The target is an immunity protein 63 domain-containing protein from Thalassospira.

Target sequence: MGTSIKEIQLLVFQLGDKIDAPHNSTRIFDSSPQNGKPHLEIKGEEFHYICEERGLVICKNKTNNIDELLYWIFQDISFEMALDYEYKNRIKNQDSRIILFSKQLEILQKISEKWKLKRQHEINEILKFNPFK

Starting nanobody, numbered sequentially along the chain: EVQLVESGGGVVQPGGSLRLSCAASGSIDSIQFMAWYRQAPGKQRELVALIVTEDVNASADSVKGRFTISRVNAKDTVYLQMNSLRPEDTALYYCYMYATRRGRLRGYWGQGTLVTVSS

Predicted structure:
């Protein structure tokens, strides 16, 4: 049962090393910590990536493609790393998302150009509705 | 029935190179990732390298920069290019595949191919 999640955990540890991710940030939960952090459930051929808090499902994504699951995991990890970077390198009177998004894309590119481009597209959609200030 | 067949192992001198290959056969719905593991005598089996896609792959720290995992085309075949081989790389190398078969995710192991690095 836990063998397949164990293999995914090893995958995420190795990929996290490529981007110098904090070790604790690459831990895969196999049951809900009930604090909004995601956990992984494997059901048949599907990977379910679920966030719960106070007994409520906040988000739920599913896929039968491990590359897509890994993208969600590393989008979360790279975002947290970029948040820390932006905080430590904040420029007065500049939209904090400029450094944040740029750093996240840099981190993702170390693993996959495809993931970087996917995130770039997502960022472009965000900026259509919420342009840089 | 799913089978993984490794080849390319052998005896090589330190500093030499080998290329391992692993072909999957049988009815497989989809491959999620493939990997190489190794087990030296008296040691636990350890992950050497893994590949999900051409872009998404990694090698263990102990072999980083020396071993490269790859897939040629969309076929169910994976390779491990092993350069700058050292005596500590001597081990039985196993192919591993995580794949969907009959609607279920399952892990599959090859029988192993022996790599010996010695003078």
């Amino acid at each position: 049962m836990g063998t397949s999640i164990k293999e995914i955990q090893l995958l995420v540890f190795q990929l996290g090393d490529k981007i110098d991710a904090p070790h604790n940030s690459t831990r895969i939960f196999d049951s809900s910590p009930q604090n909004g952090k995601p956990h992984l459930e494997i059901k048949g051929e599907e990977f379910h990536y679920i966030c719960e808090e106070r007994g409520l499902v906040i988000c739920k994504n599913k896929t039968n493609n491990i590359d897509e699951l890994l993208y969600w995991i590393f989008q979360d990890i790279s975002f947290e790393m970029a948040l820390d970077y932006e905080y430590k390198n904040r420029i007065k009177n500049q939209d904090s998302r400029i450094i944040l998004f740029s750093k996240q894309l840099e981190i993702l590119q170390k693993i996959s150009e495809k993931w970087k481009l996917k995130r770039q597209h997502e960022i472009n959609e965000i900026l259509k509705f919420n342009p840089f200030k | 029935e799913v089978q993984l067949v490794e080849s390319g192992g052998g005896v090589v001198q330190p500093g030499g190179s080998l290329r391992l290959s692993c072909a999957a056969s049988g009815s497989i719905d989809s491959i999620q990732f493939m990997a190489w593991y190794r087990q030296a005598p008296g040691k636990q089996r350890e992950l050497v390298a893994l590949i999900v896609t051409e872009d998404v792959n990694a090698s263990a720290d102990s072999v980083k920069g020396r071993f490269t995992i790859s897939r040629v085309n969309a076929k169910d075949t994976v390779y491990l290019q092993m350069n700058s081989l050292r005596p500590e790389d001597t081990a039985l190398y196993y192919c591993y595949m995580y794949a969907t078969r009959r609607g279920r995710l399952r892990g599959y192991w090859g029988q192993g191919t022996l790599v010996t690095v010695s003078s």

All structures and effects described here come from computation, and none has been measured.

The first mutant changes V to R at position 52 and D to H at position 55, both in CDR2. V52 rests against the target's D67 and L70, while D55 hydrogen-bonds to its S112 and the backbone of K114. The mutant is predicted to bind much more weakly, so the starting design remains the current lead. No reliable binding mode emerges. R may be too large for its site, or H may fail to replace the hydrogen bonds of D.

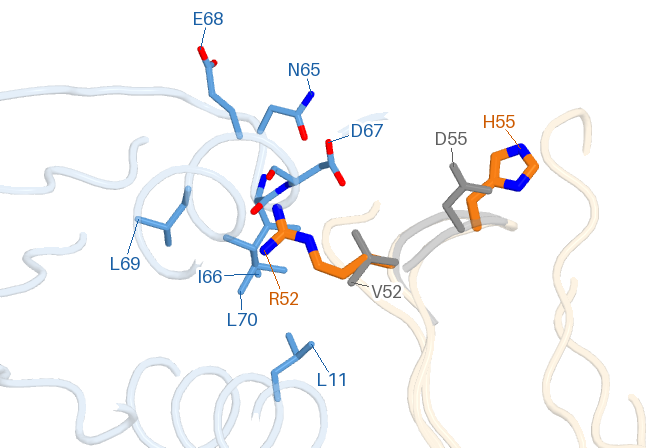
V to R at 52 and D to H at 55, overlaid on the earlier pose near target L11, I66, D67 and L70, with old side chains gray, new ones orange and target residues blue. In every panel, a dashed line is a polar contact in that particular model; only those that persist from model to model count as bonds in the text.

Next come Q to L at position 32 in CDR1 and Y to M at position 98 in CDR3. Q32 touches the target's F47 and I66 and hydrogen-bonds to the backbone of N64 and I66. Y98 bonds to target S4 and lies against F47. Predicted binding is weaker, and both mutations are dropped. L32 keeps the nonpolar contacts but cannot make the hydrogen bonds, a plausible cost, while M98 leaves F47 for target E7.

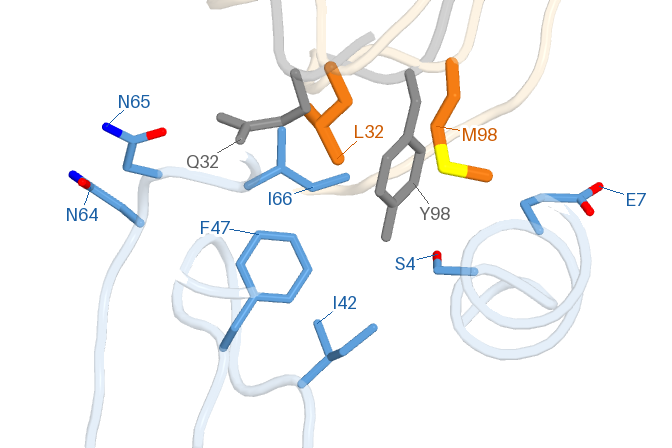
Q to L at 32 and Y to M at 98, with target S4, E7, F47, N64 and I66.

Another mutant pairs V to K at position 52 with L to K at position 105. V52 meets target D67 and L70. L105, in CDR3, covers the target's E45 and F47 and makes a backbone hydrogen bond with G44. Much weaker binding is predicted, and the current lead stands. The model cannot place this mutant with confidence. Both lysines enter sites with an acidic residue, but they may disrupt the packing against the hydrophobic residue beside it.

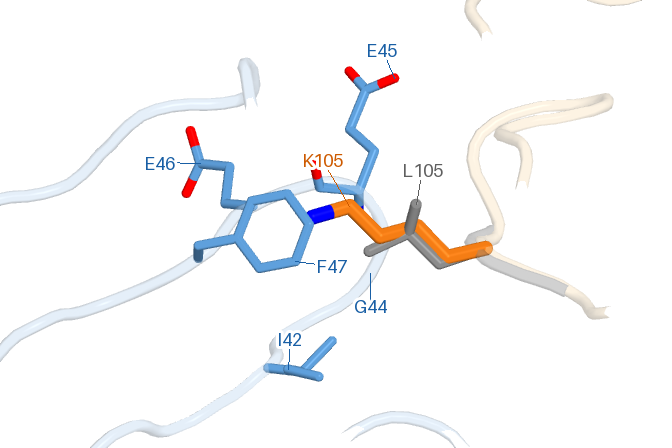
L to K at 105, overlaid on the earlier pose beside target I42, G44, E45, E46 and F47.

In CDR3, T to I at position 100 replaces a residue that only grazes the target's E45. This mutant is predicted to bind more tightly and becomes the current lead. I100 makes fuller contact with E45, and the backbone of binder S59 gains a hydrogen bond to target Q14, although binder Y98 loses its bond to S4. Isoleucine is branched like threonine but larger and nonpolar, so it probably fits better against the aliphatic stem of the glutamate.

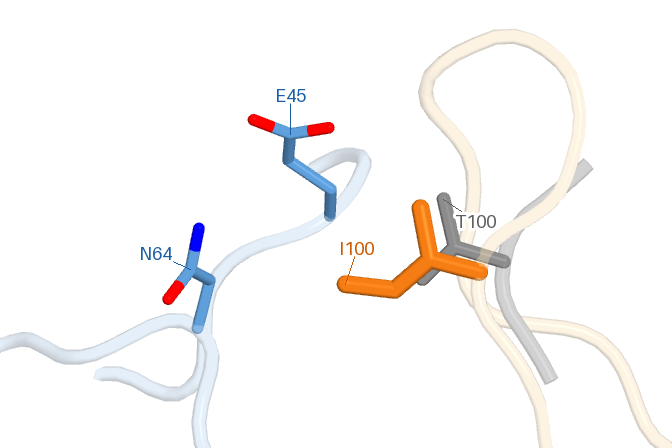
T to I at 100, with target E45 and N64.

R to K at position 104 is then combined with L to I at position 105. R104 brushes the target's G44 and E45, while L105 in the current lead spans I42, E45, E46 and F47 and bonds to the G44 backbone. The pair is predicted to bind more weakly and is set aside. K104 remains peripheral, and I105 keeps only E45 and F47, without the backbone bond. Branching closer to the main chain may suit this site poorly, though the two effects are not separated.

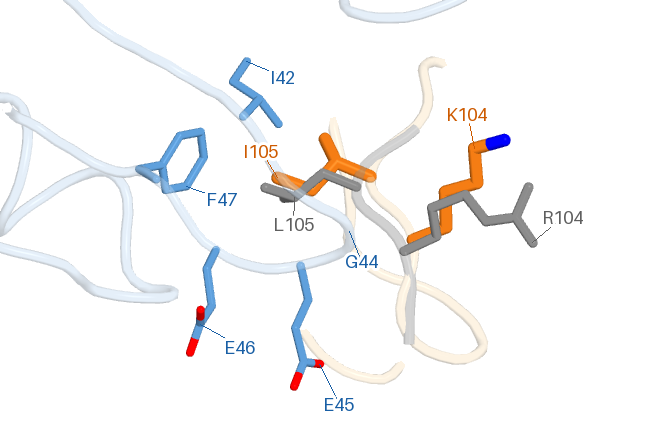
R to K at 104 and L to I at 105, with target I42, G44, E45, E46 and F47.

The following mutant carries L to R at position 50 and A to G at position 58, in CDR2. L50 lies against L11 and Q14 of a target helix, and A58 against Q14 and K18. The prediction is for much weaker binding, so neither is kept. No dependable pose is found. Arginine would bring a charge up against hydrophobic L11, and glycine may loosen the binder's backbone.

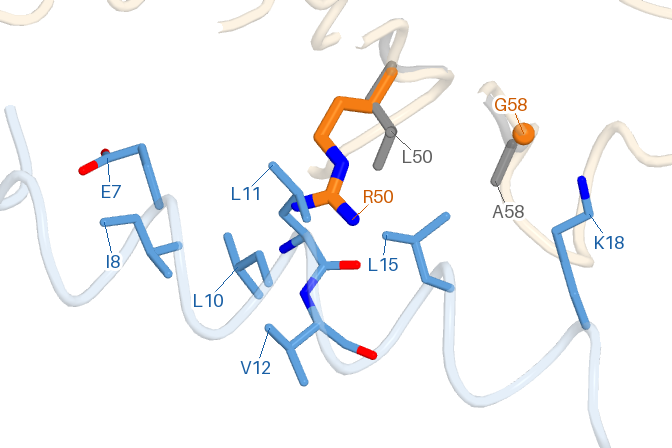
L to R at 50 and A to G at 58, overlaid on the earlier pose near target L11, L15 and K18.

Back in CDR3, I to L at position 100 accompanies L to N at position 105. I100 touches target E45, and L105 covers the patch from I42 to F47. This mutant is expected to bind far more weakly than the current lead, which stays. L100 still meets E45, but N105 only skims G44, E45 and F47 and loses the backbone bond. The shorter, polar side chain at 105 seems the likelier cause.

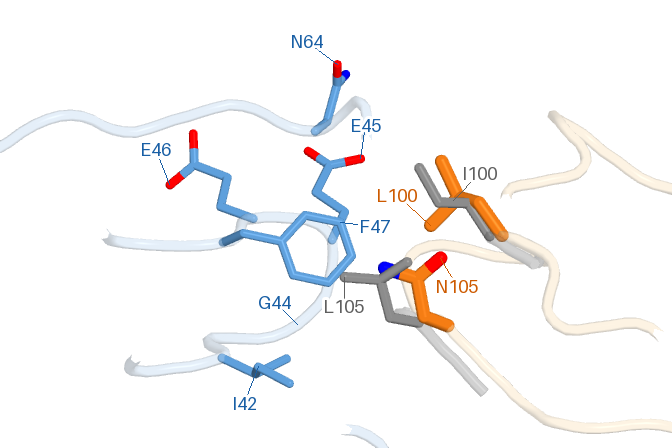
I to L at 100 and L to N at 105, with target I42, G44, E45, F47 and N64.

Q to I at position 32 comes with V to Q at position 56. Q32 bonds to the target backbone at N64 and I66, while V56 in CDR2 nestles against target L15, I111 and W115. Predicted binding falls sharply, and the mutant is discarded. Its pose is too uncertain to read contacts from. Either mutation could be responsible, since one removes a hydrogen-bonding amide and the other puts an amide into a hydrophobic patch.

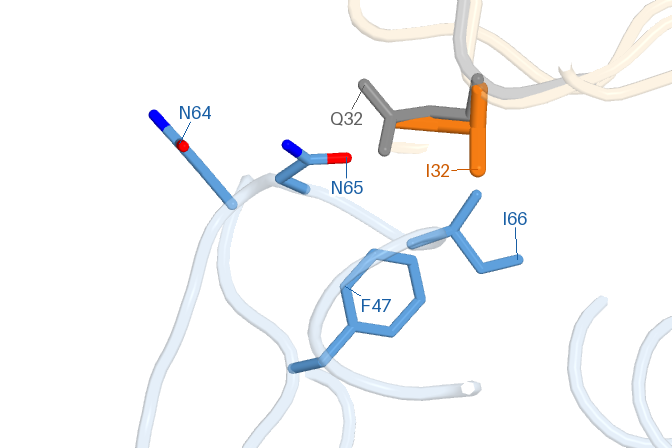
Q to I at 32, overlaid on the earlier pose beside target F47, N64, N65 and I66.

The next mutations are D to G at position 55 and A to G at position 58. D55 bonds to the target's S112 and K114 backbone, and A58 touches Q14 and K18. Together they are predicted to weaken binding greatly, leaving the current lead in place. Both glycines make only faint contact, the D55 hydrogen bonds vanish, and binder V52 loses target D67 and L70. This suggests that CDR2 as a whole sits less securely.

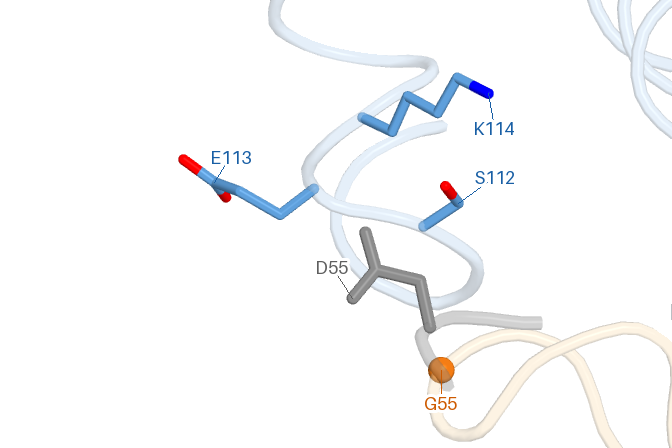
D to G at 55, with target S112, E113 and K114.

I to Y at position 100 alters the residue lying against target E45. The mutant is predicted to bind more weakly, so I100 stays. Y100 hydrogen-bonds to the E45 backbone and reaches target N64, but the pose shifts: binder F33 loses target L11, and binder L47 and L50 lose Q14. The ring probably gains its local contacts at the expense of the fit along the helix.

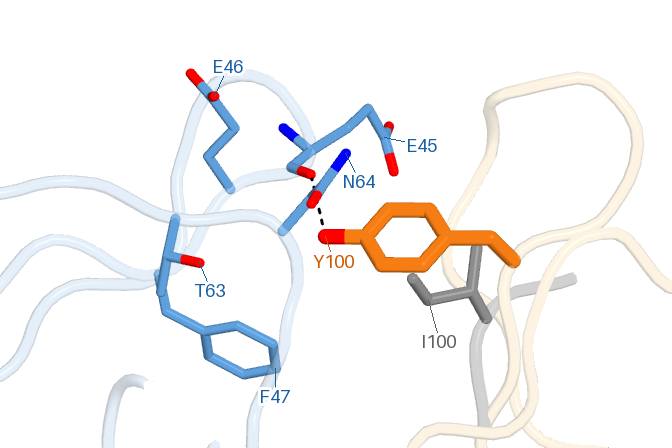
I to Y at 100, with target E45, E46, F47, T63 and N64.

I to F at position 100 is tried with L to R at position 105, replacing the residues that contact target E45 and, for L105, also I42, E46 and F47. Binding is predicted to be much weaker, and the current lead is unchanged. F100 reaches N64, and R105 forms a salt bridge with E45 and hydrogen bonds to the nearby target backbone. However, binder Q32 loses its bond to N64 and binder D55 its bond to S112. The larger residues may disturb the interface more than the salt bridge can repay.

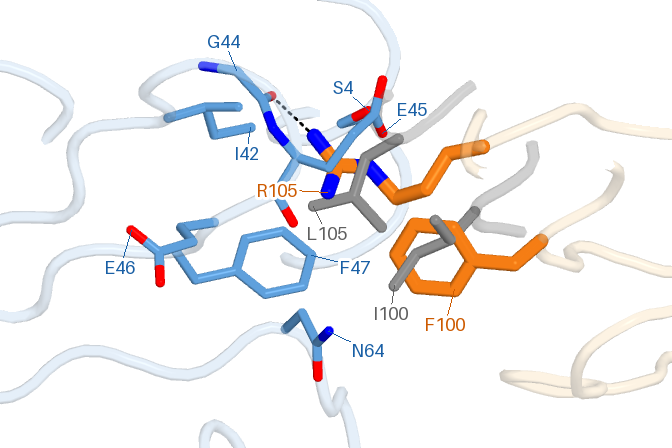
I to F at 100 and L to R at 105, with target I42, G44, E45, F47 and N64.

Another CDR3 mutant has Y to L at position 98 and R to Q at position 104. Y98 contacts the target's S4, I8 and F47, while R104 lightly touches G44 and E45. Tighter binding is predicted, making this the current lead, with I100 retained. L98 keeps I8 and F47, Q104 settles against G44, and binder Y37 gains contact with target L10. Leucine may suit the hydrophobic pair and glutamine the loop, but the gain cannot be assigned to either alone.

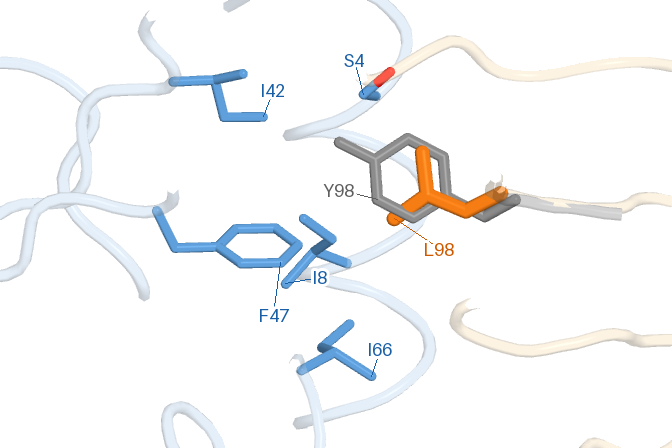
Y to L at 98, with target S4, I8, I42, F47 and I66.

F to M at position 33 in CDR1 is paired with V to D at position 52. F33 lies against target E7, L11 and I66, and V52 against D67 and L70. The pair is predicted to bind far more weakly and is not adopted. The model gives no trustworthy placement. D52 would face the like charge of D67, and flexible methionine may be a poor substitute for the ring.

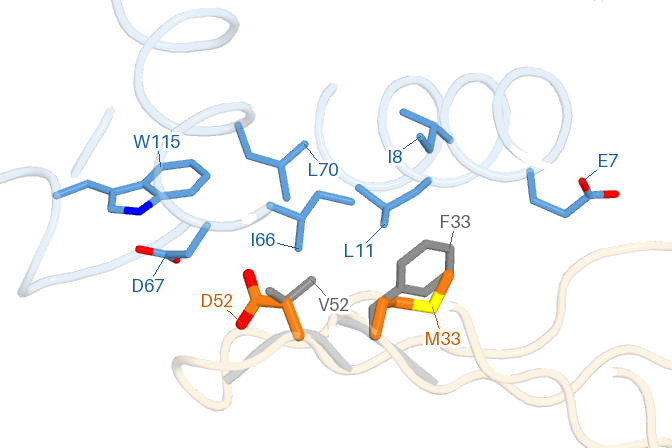
F to M at 33 and V to D at 52, overlaid on the earlier pose near target E7, L11, I66, D67 and L70.

Y to R at position 96 changes a CDR3 residue that rests on the target's E7. Weaker binding is predicted, so the current lead keeps Y96. R96 forms a salt bridge with E7 and a hydrogen bond to S4, but the pose moves, separating binder F33 from target L11 and breaking the bond from binder Q32 to N64. The charge pair apparently comes at the cost of the wider fit.

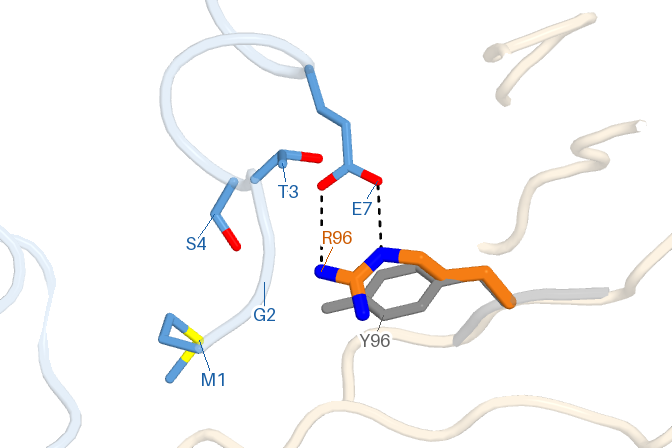
Y to R at 96, with the old binder overlaid on the new pose near target M1, T3, S4 and E7.

L to F at position 50 is combined with A to S at position 58. In the current lead, L50 touches target L11, Q14 and L15, and A58 touches K18. This mutant is predicted to bind more tightly and becomes the current lead. F50 meets the same helix residues, while S58 makes only light contact. Binder L47 gains L11 and a backbone bond to Q14, and binder V52 trades L70 for I66. The larger ring may cover the helix better, though its effect is not isolated from that of S58.

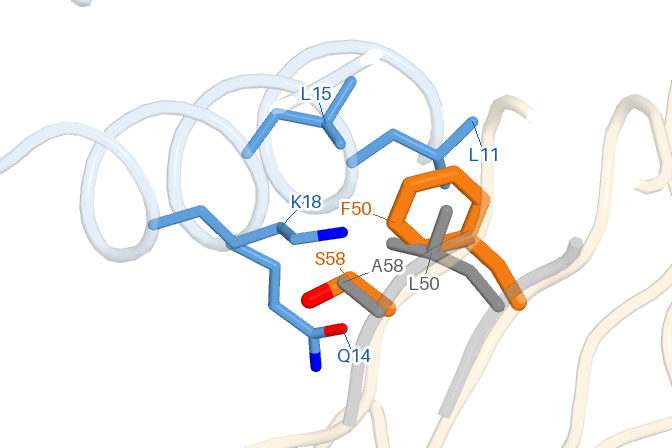
L to F at 50 and A to S at 58, with target L11, Q14, L15 and K18.

This last mutant is the best design overall, carrying F50, S58, L98, I100 and Q104. It has a confidently modelled interface and is predicted to bind much more tightly than the starting nanobody.

Final sequence: EVQLVESGGGVVQPGGSLRLSCAASGSIDSIQFMAWYRQAPGKQRELVAFIVTEDVNSSADSVKGRFTISRVNAKDTVYLQMNSLRPEDTALYYCYMLAIRRGQLRGYWGQGTLVTVSS

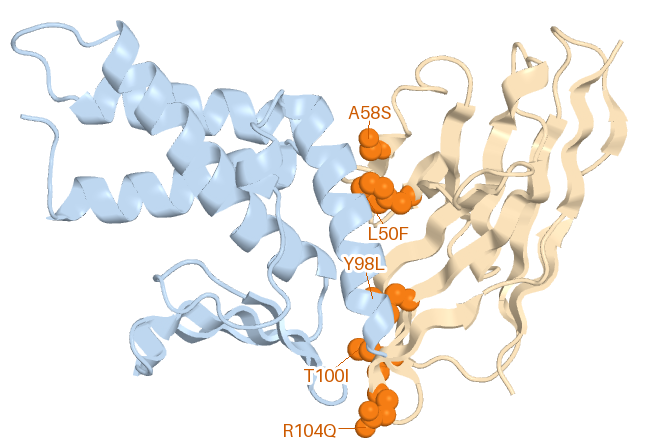
The final complex, with the target pale blue, the binder pale orange and side chains that differ from the start as orange spheres.

Against this target, the predictions favor hydrophobic coverage held in place by hydrogen bonds. The target helix bearing L11, Q14 and L15 is best met by binder F33, L47 and F50, with V56 against target L15 and W115 and a small nonpolar V52 beside I66 and D67. Around target E45 and F47, they favor medium aliphatic side chains, namely binder L98, I100 and L105, with Q104 against G44. Binder Y96 is preferred to arginine against target E7. The polar anchors to preserve are binder Q32, bonded to the target's N64 and I66 backbone, and D55, bonded to S112 and K114.

The predictions disfavor aromatic rings at binder position 100 and arginine at 96, where new polar or packing contacts come with losses elsewhere. They also argue against charges at 50, 52 and 105, polar replacements at 56 and 105, and glycine at 55 and 58, although these were tested only in pairs. An acidic target residue nearby is not reason enough to add a positive charge: every mutant that introduces one in place of a neutral residue is predicted to bind more weakly.